Fitting a minibinder to a DUF4258 domain-containing protein

A surface that mixes positive charges with exposed hydrophobic side chains poses a double problem: a binder must cover the greasy patches without stranding charges away from water or a partner. This site on a DUF4258 domain-containing protein is such a surface, with arginines and lysines among strands bearing valine, leucine and isoleucine.

Target sequence, possibly one domain of the protein: MPVVITEHARKRLNQKRQENISTSDIIEAASGIPGHIPSATRFRGFVAKSGRVFDIVAKDIPGRRLVVTVIGK

Starting minibinder, 92 residues: SPRYIIEKFLRNAPGKKVVAKQIYDFFGVKSLDELTEEQKEIIVSAIRQVYKENGGKFDYEKFFPEDEDDEDNYMLLYMILAYLETYKYLNQ

Computed backbone of the complex, before any changes:
Amino acid sequence: MPVVITEHARKRLNQKRQENISTSDIIEAASGIPGHIPSATRFRGFVAKSGRVFDIVAKDIPGRRLVVTVIGK
Amino acid sequence: SPRYIIEKFLRNAPGKKVVAKQIYDFFGVKSLDELTEEQKEIIVSAIRQVYKENGGKFDYEKFFPEDEDDEDNYMLLYMILAYLETYKYLNQ
């Protein structure tokens, strides 16, 4: 299932709070969530390649998984 | 009316200035007055769907109250944006 990073999530990645978290980290995290995500849900505690901890908000739509936002820890 | 529904939603949303700005940015406008009637109906549909998904009310404690960062107050925004992105995808 393709992962789509929304414009909002991409803007968040350019902020200092999301420093050292990459689009590939987000795609890997979202791809690893099992099952169907019927409504926007916050998933906590992913670890970026850099070692940074982050959460994502994701929702499934037909044929895609949207990453609505990313939250650096 | 669509305007009234949007105004009521925004008035009650935590972080209402941020919520409003993000919704307007999605449509490339700067204010409620610049939205077309079609755009307002899309926003109303998103609001109604989010209410339906939350049992006819917004329960801010379900949106991760244990996480003290500012972003927990914006879960309503994220639910609206997810719906708007879904609408865009389905109508491209």

All structures and binding effects here were predicted by a model, so experiments might show otherwise.

Below, target residues are labelled as such, and all others belong to the binder. Initially, its fourth helix laid Met75, Tyr78, Ala82, Thr86 and Tyr89 along the target's strands, while loop residues Glu71 and Asp72 formed salt bridges. Each step applied a set of swaps to the baseline, the best design so far, and only improvements were carried forward.

The first variant, E71L/E85T, was predicted to lose affinity. Glu71 had paired with target Arg12 and touched target Ile71, while Glu85 on the fourth helix rested against target Thr6. Leucine cannot form a salt bridge, a plausible cost, but the variant could not be placed reliably on the target.

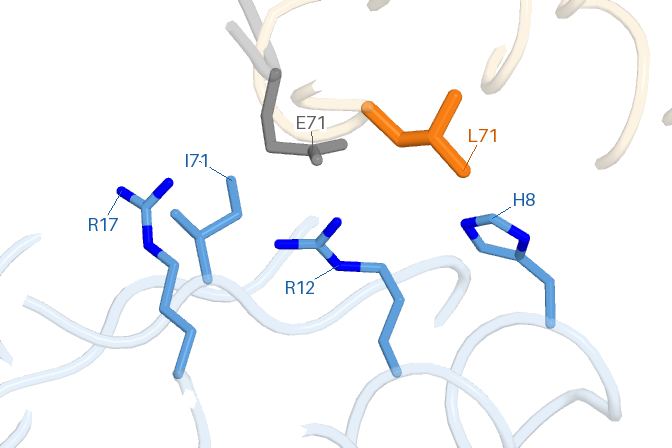
E71L is shown with the old side chain in gray, the new one in orange, and target His8, Arg12, Arg17 and Ile71 in blue. These views use one predicted model apiece and draw its polar contacts as dashes; only those that persist from model to model count as bonds in the text.

With E53G/E85D in place, modelled binding was far weaker. Glu53 had only grazed target Ser39, but glycine may have loosened the third helix, and the shorter Asp85 may have fallen short of target Thr6. No dependable complex emerged to test either idea.

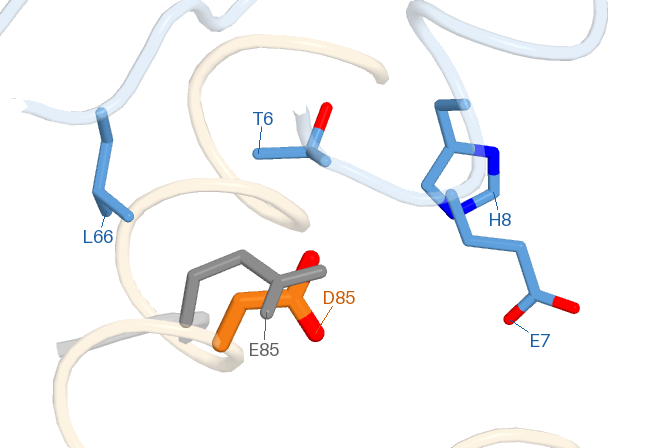
E85D is shown with target Thr6, Glu7, His8 and Leu66.

When E53I/D72L was applied, computed binding fell sharply. Both swaps replaced acids with hydrocarbon, and Leu72 could not preserve the salt bridge to target Arg42. That loss may have mattered, although the new binding geometry was uncertain.

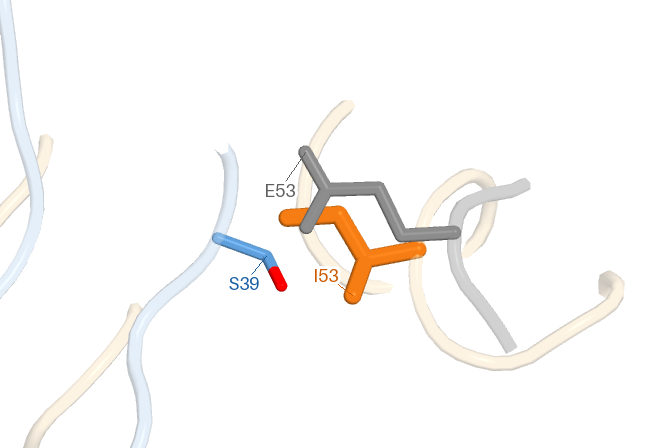
E53I is shown beside target Ser39.

The E38S/I80L variant was expected to lose affinity. Neither Glu38 in the third helix nor Ile80 in the fourth had held a lasting target contact, and the variant had no reliable placement, so contacts did not explain the loss.

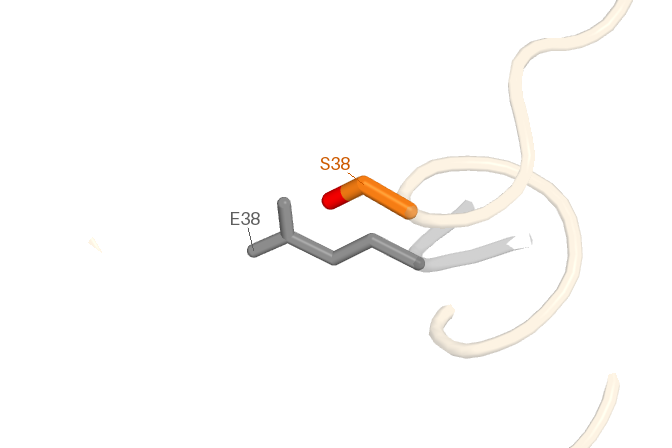
E38S is shown, with no target residue close enough to draw.

With F64Q/M75N, predicted binding was about the same, and the baseline stood. Loop position 64 made no stable contact either way, and Asn75 gave up methionine's contact with target Val57. Glu66 gained salt bridges to target Arg42 and Arg44 as Asp72 lost its own, Glu71 left target Ile71, and Tyr89 traded target Arg64 for target Val4. Gains and losses apparently cancelled.

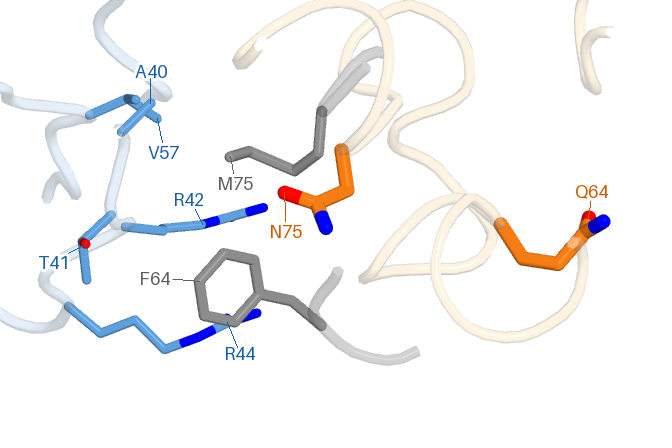
F64Q/M75N is shown with target Ala40, Arg42, Arg44 and Val57.

Applying L81S/L90I sent modelled binding far down. On the fourth helix, Leu81 had leaned on target His8, whereas Leu90 merely brushed target Pro62. Small, polar serine probably covered the histidine ring poorly, though no trustworthy structure confirmed this.

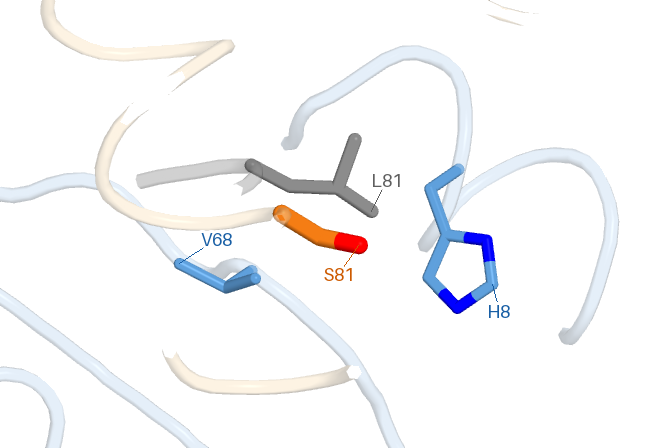
L81S is shown with target His8 and Val68.

The E71G/E85K/Y89F variant was predicted to lose much affinity. It removed the acid paired with target Arg12, put a positive charge near target Thr6, and took the hydroxyl from the ring lying against target Ile61 and Arg64. A less negative binder may suit this basic site poorly, but the complex was unresolved.

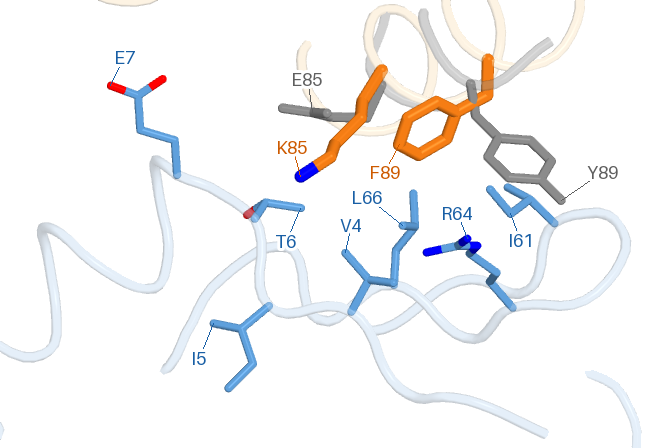
E85K/Y89F is overlaid on the earlier pose, near target Val4, Thr6, Ile61 and Arg64.

With L32F/E68D in place, computed binding was stronger, and this became the baseline. Both loop positions lacked persistent target contacts before and after, so the contacts offered no explanation for the gain.

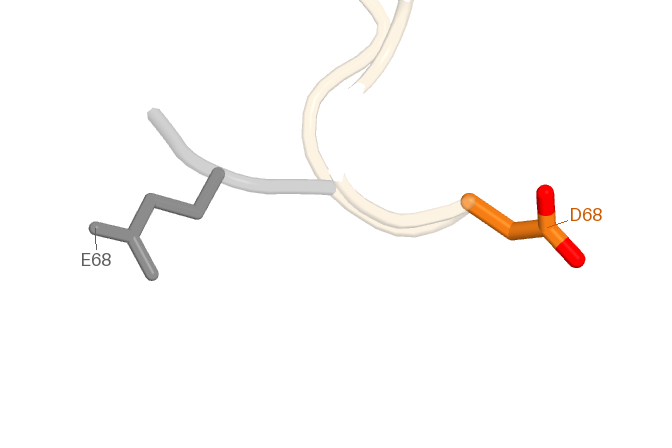
E68D is shown with the old binder laid onto the new pose and no target residue near enough to draw.

When Y78I/L90Y was applied, predicted binding dropped steeply. Tyr78 had nestled against target His8, Val57 and Thr69, while Leu90 had no regular partner. Isoleucine probably could not span the same surface as the aromatic ring, although Tyr90 may have contributed and the variant's placement was doubtful.

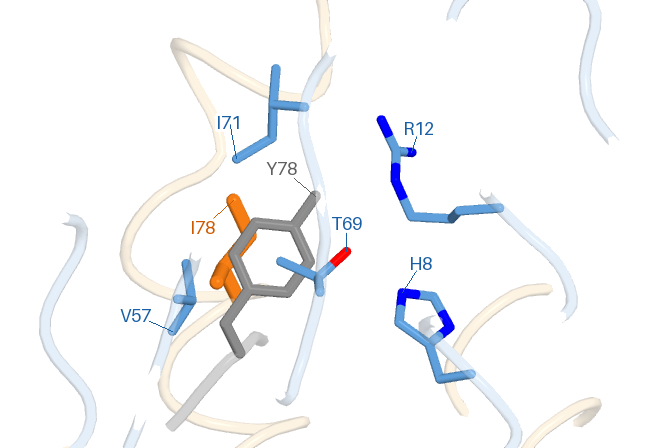
Y78I is shown with target His8, Val57 and Thr69.

The E53K/D69N variant was expected to lose a great deal of affinity. It reversed a charge near target Ser39 and neutralized loop residue Asp69, the partner of target Arg17. No convincing complex formed in the model, perhaps because attraction to the positive surface had weakened.

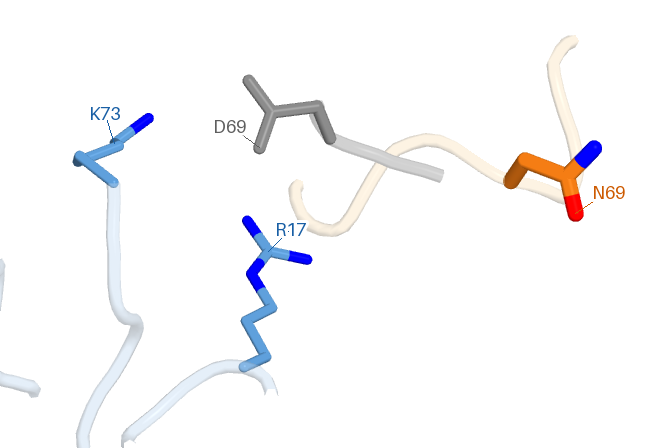
D69N is overlaid on the earlier pose, near target Arg17 and Lys73.

With M75W/A82D, modelled binding was far weaker. Met75 had touched target Val57, and Ala82 had sat against target Val68. Burying an acid against valine is costly, and tryptophan may have crowded the interface, but without a reliable structure both remained inferences.

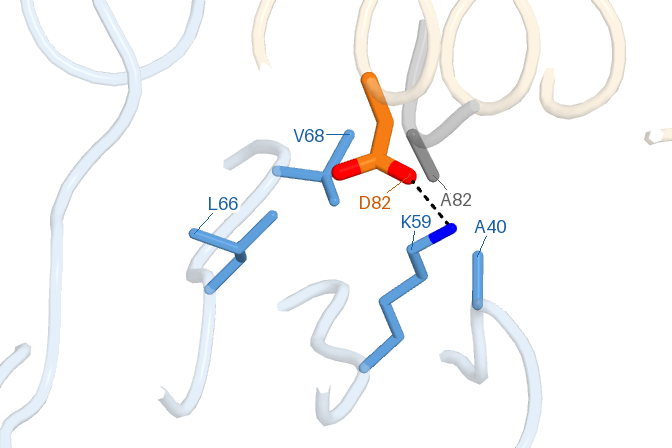
A82D is shown with target Ala40, Lys59, Leu66 and Val68.

Applying D69Q/Y89L left computed binding roughly flat, and the swaps were not kept. Gln69 lost the salt bridge to target Arg17. Leu89 still met target Ile61 but lacked tyrosine's packing and hydrogen bond with target Arg64. Those interactions therefore seemed dispensable here.

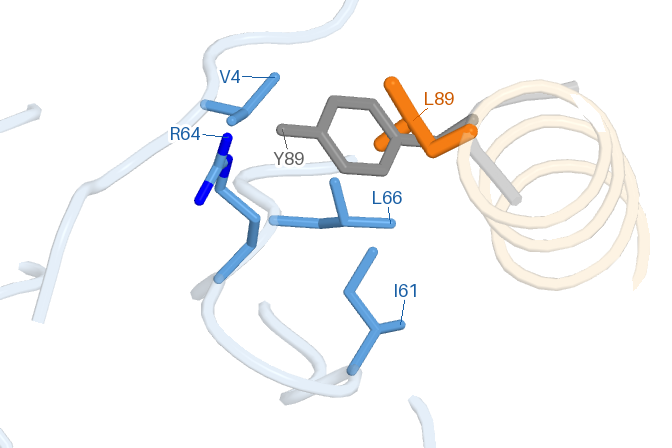
Y89L is shown with target Val4, Ile61, Arg64 and Leu66.

The D69Q/L90F variant was predicted to lose affinity. The bridge to target Arg17 disappeared again, while Phe90 reached target Ile61 and Pro62, and Met79 met target Ala40. Since D69Q had been tolerated alongside Y89L, the difference presumably lay at positions 89 and 90. Extra contacts did not guarantee a better prediction.

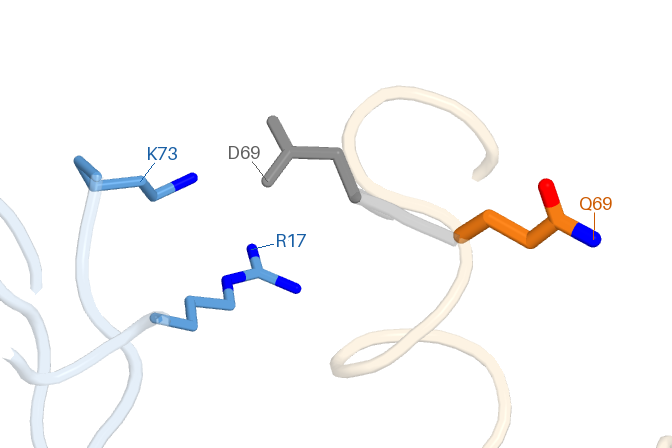
D69Q is shown with target Arg17 and Lys73.

With E53H/T86I in place, expected binding was much weaker. Thr86 had rested on target Ile61, so isoleucine might have looked suitable, but it removed a hydroxyl near target Lys59. The acid beside target Ser39 was also lost, and the uncertain complex left the cause open.

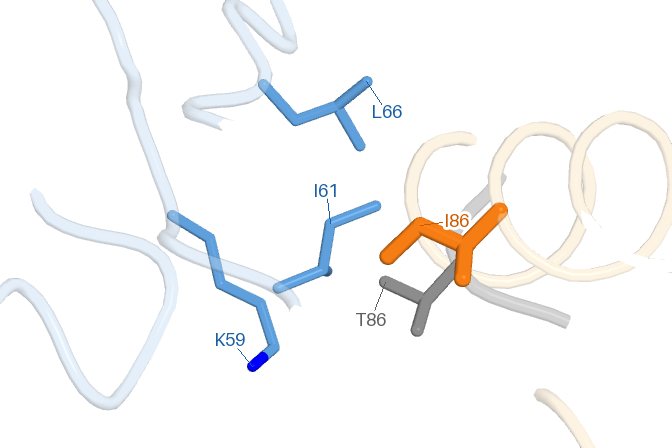
T86I is shown with target Lys59, Ile61 and Leu66.

When D72Y/L81K was applied, modelled binding fell a long way. In this baseline, Asp72 had bridged target Arg42 and Arg44, and Leu81 had covered target His8. Removing an acid while adding a lysine probably harmed both charge pairing and packing, though no clear arrangement emerged.

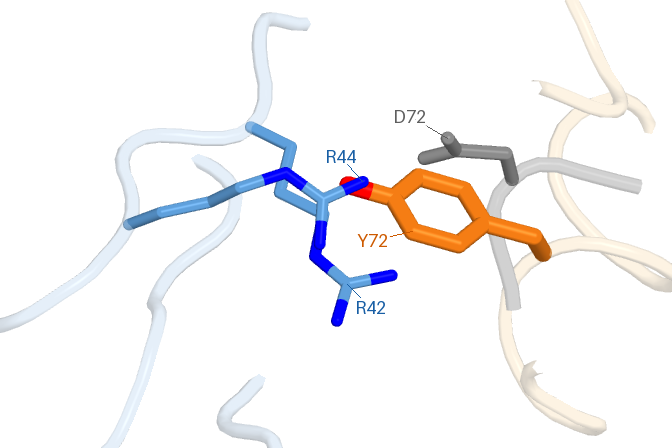
D72Y is overlaid on the earlier pose, near target Arg42 and Arg44.

The Q22Y/D69W variant lost predicted affinity. On the second helix, Tyr22 did not replace glutamine's hydrogen bond to target His8, and Trp69 only skimmed target Arg17. The binder shifted, taking Met75 off target Val57 and bringing Leu81 to target Val68 and Tyr89 to target Val4. The large rings seemed poor substitutes for polar partners.

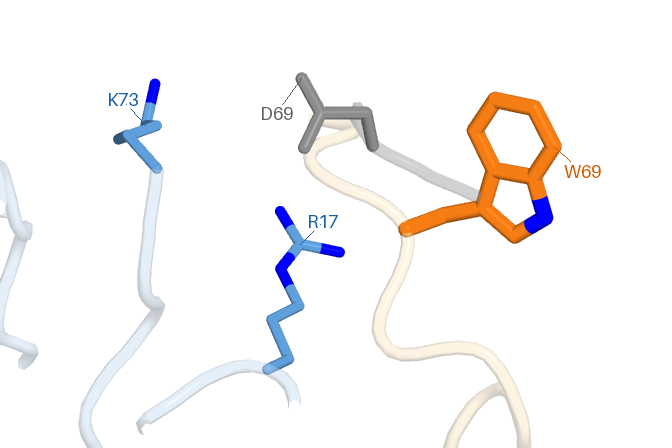
D69W is shown with target Arg17 and Lys73.

With F64D/E85Y, computed binding was stronger, giving a new baseline. Tyr85 kept the contact with target Thr6, lay against target His8 and hydrogen-bonded to that residue's backbone. Thr86 gained a hydrogen bond to target Lys59, Tyr89 moved from target Arg64 to target Val4 and Leu66, and Ala82 left target Val68. Tyrosine's ring and hydroxyl offered a likely explanation, but Asp64, though without a steady partner, may have added useful negative charge.

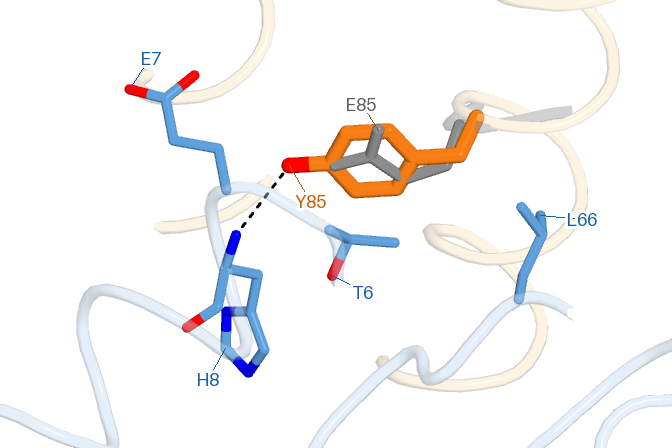
E85Y is shown with target Thr6, Glu7, His8 and Leu66.

Applying D70S/Y85R drove predicted binding sharply down. Loop residue Asp70 had paired with target Arg17, and Tyr85 had fitted against target Thr6 and His8. Losing the ring and making the binder more positive could each have hurt, and the variant found no dependable position.

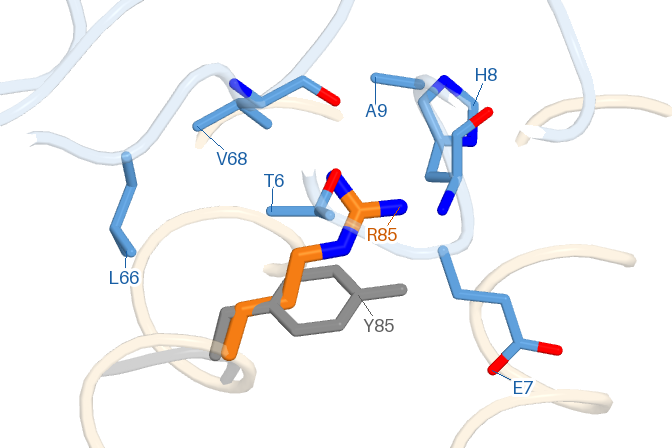
Y85R is overlaid on the earlier pose, near target Thr6, Glu7, His8 and Val68.

The I47Y/F63I/M75Q variant was predicted to gain affinity and became the baseline. Position 47 in the third helix still made no lasting contact, loop residue Ile63 newly grazed target Arg42 and Arg44, and Gln75 let go of target Val57. Elsewhere, Asp64 gained a salt bridge to target Lys73, and Asp72 settled against target His8 and Arg12. The benefit may thus have been indirect, through rearrangement of the acidic loop, with no single swap identifiable as the cause.

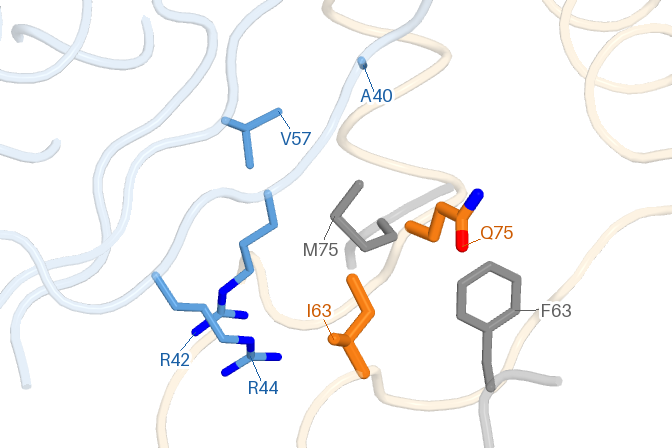
F63I/M75Q is shown with target Ala40, Arg42, Arg44 and Val57.

The best design overall carried L32F/I47Y/F63I/F64D/E68D/M75Q/E85Y. It was predicted to bind far better than the start, with a confidently modelled interface.

Final sequence: SPRYIIEKFLRNAPGKKVVAKQIYDFFGVKSFDELTEEQKEIIVSAYRQVYKENGGKFDYEKIDPEDDDDEDNYQLLYMILAYLYTYKYLNQ

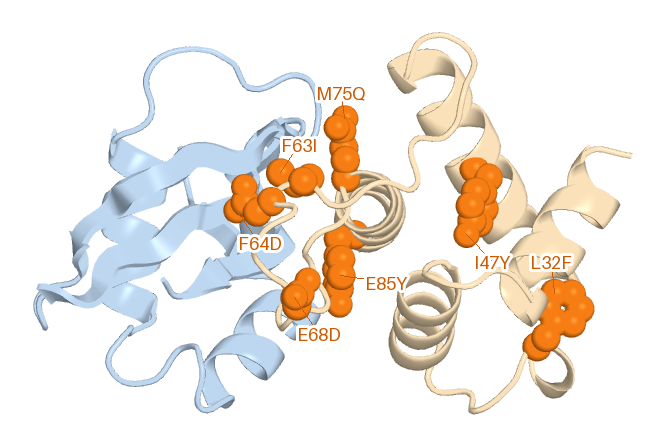
The final complex is shown with the target in pale blue, the binder in pale orange, and side chains that differ from the start as orange spheres.

For this target, the predictions favored a helix combining hydrophobic cover with well-placed hydroxyls. Tyr78 covered target Val57 and Thr69 and hydrogen-bonded to target Arg42, while Tyr85 lay along target Thr6, Glu7 and His8. Nonpolar Leu81 met target His8 and Val68, and Thr86 served both target Lys59 and Ile61. Further along, Lys88 paired with target Glu7, Leu90 touched target Pro62, and Tyr89 covered target Val4 and Leu66, although leucine had seemed tolerable at 89. From the second helix, Gln22 supplied an amide for target His8.

The predictions also favored an acidic loop facing the positive charges, with Asp64 at target Arg42, Arg44 and Lys73, Asp67 at target Arg17, and Asp70 and Asp72 at target Arg12. These pairings shifted between designs, suggesting that overall acidity mattered more than any one bridge. Because swaps always came in groups, the cautions are tentative: the predictions argued against stripping acids from this loop or position 53, placing positive charges at 81 or 85, putting an acid at 82, and shrinking Tyr78 or Leu81.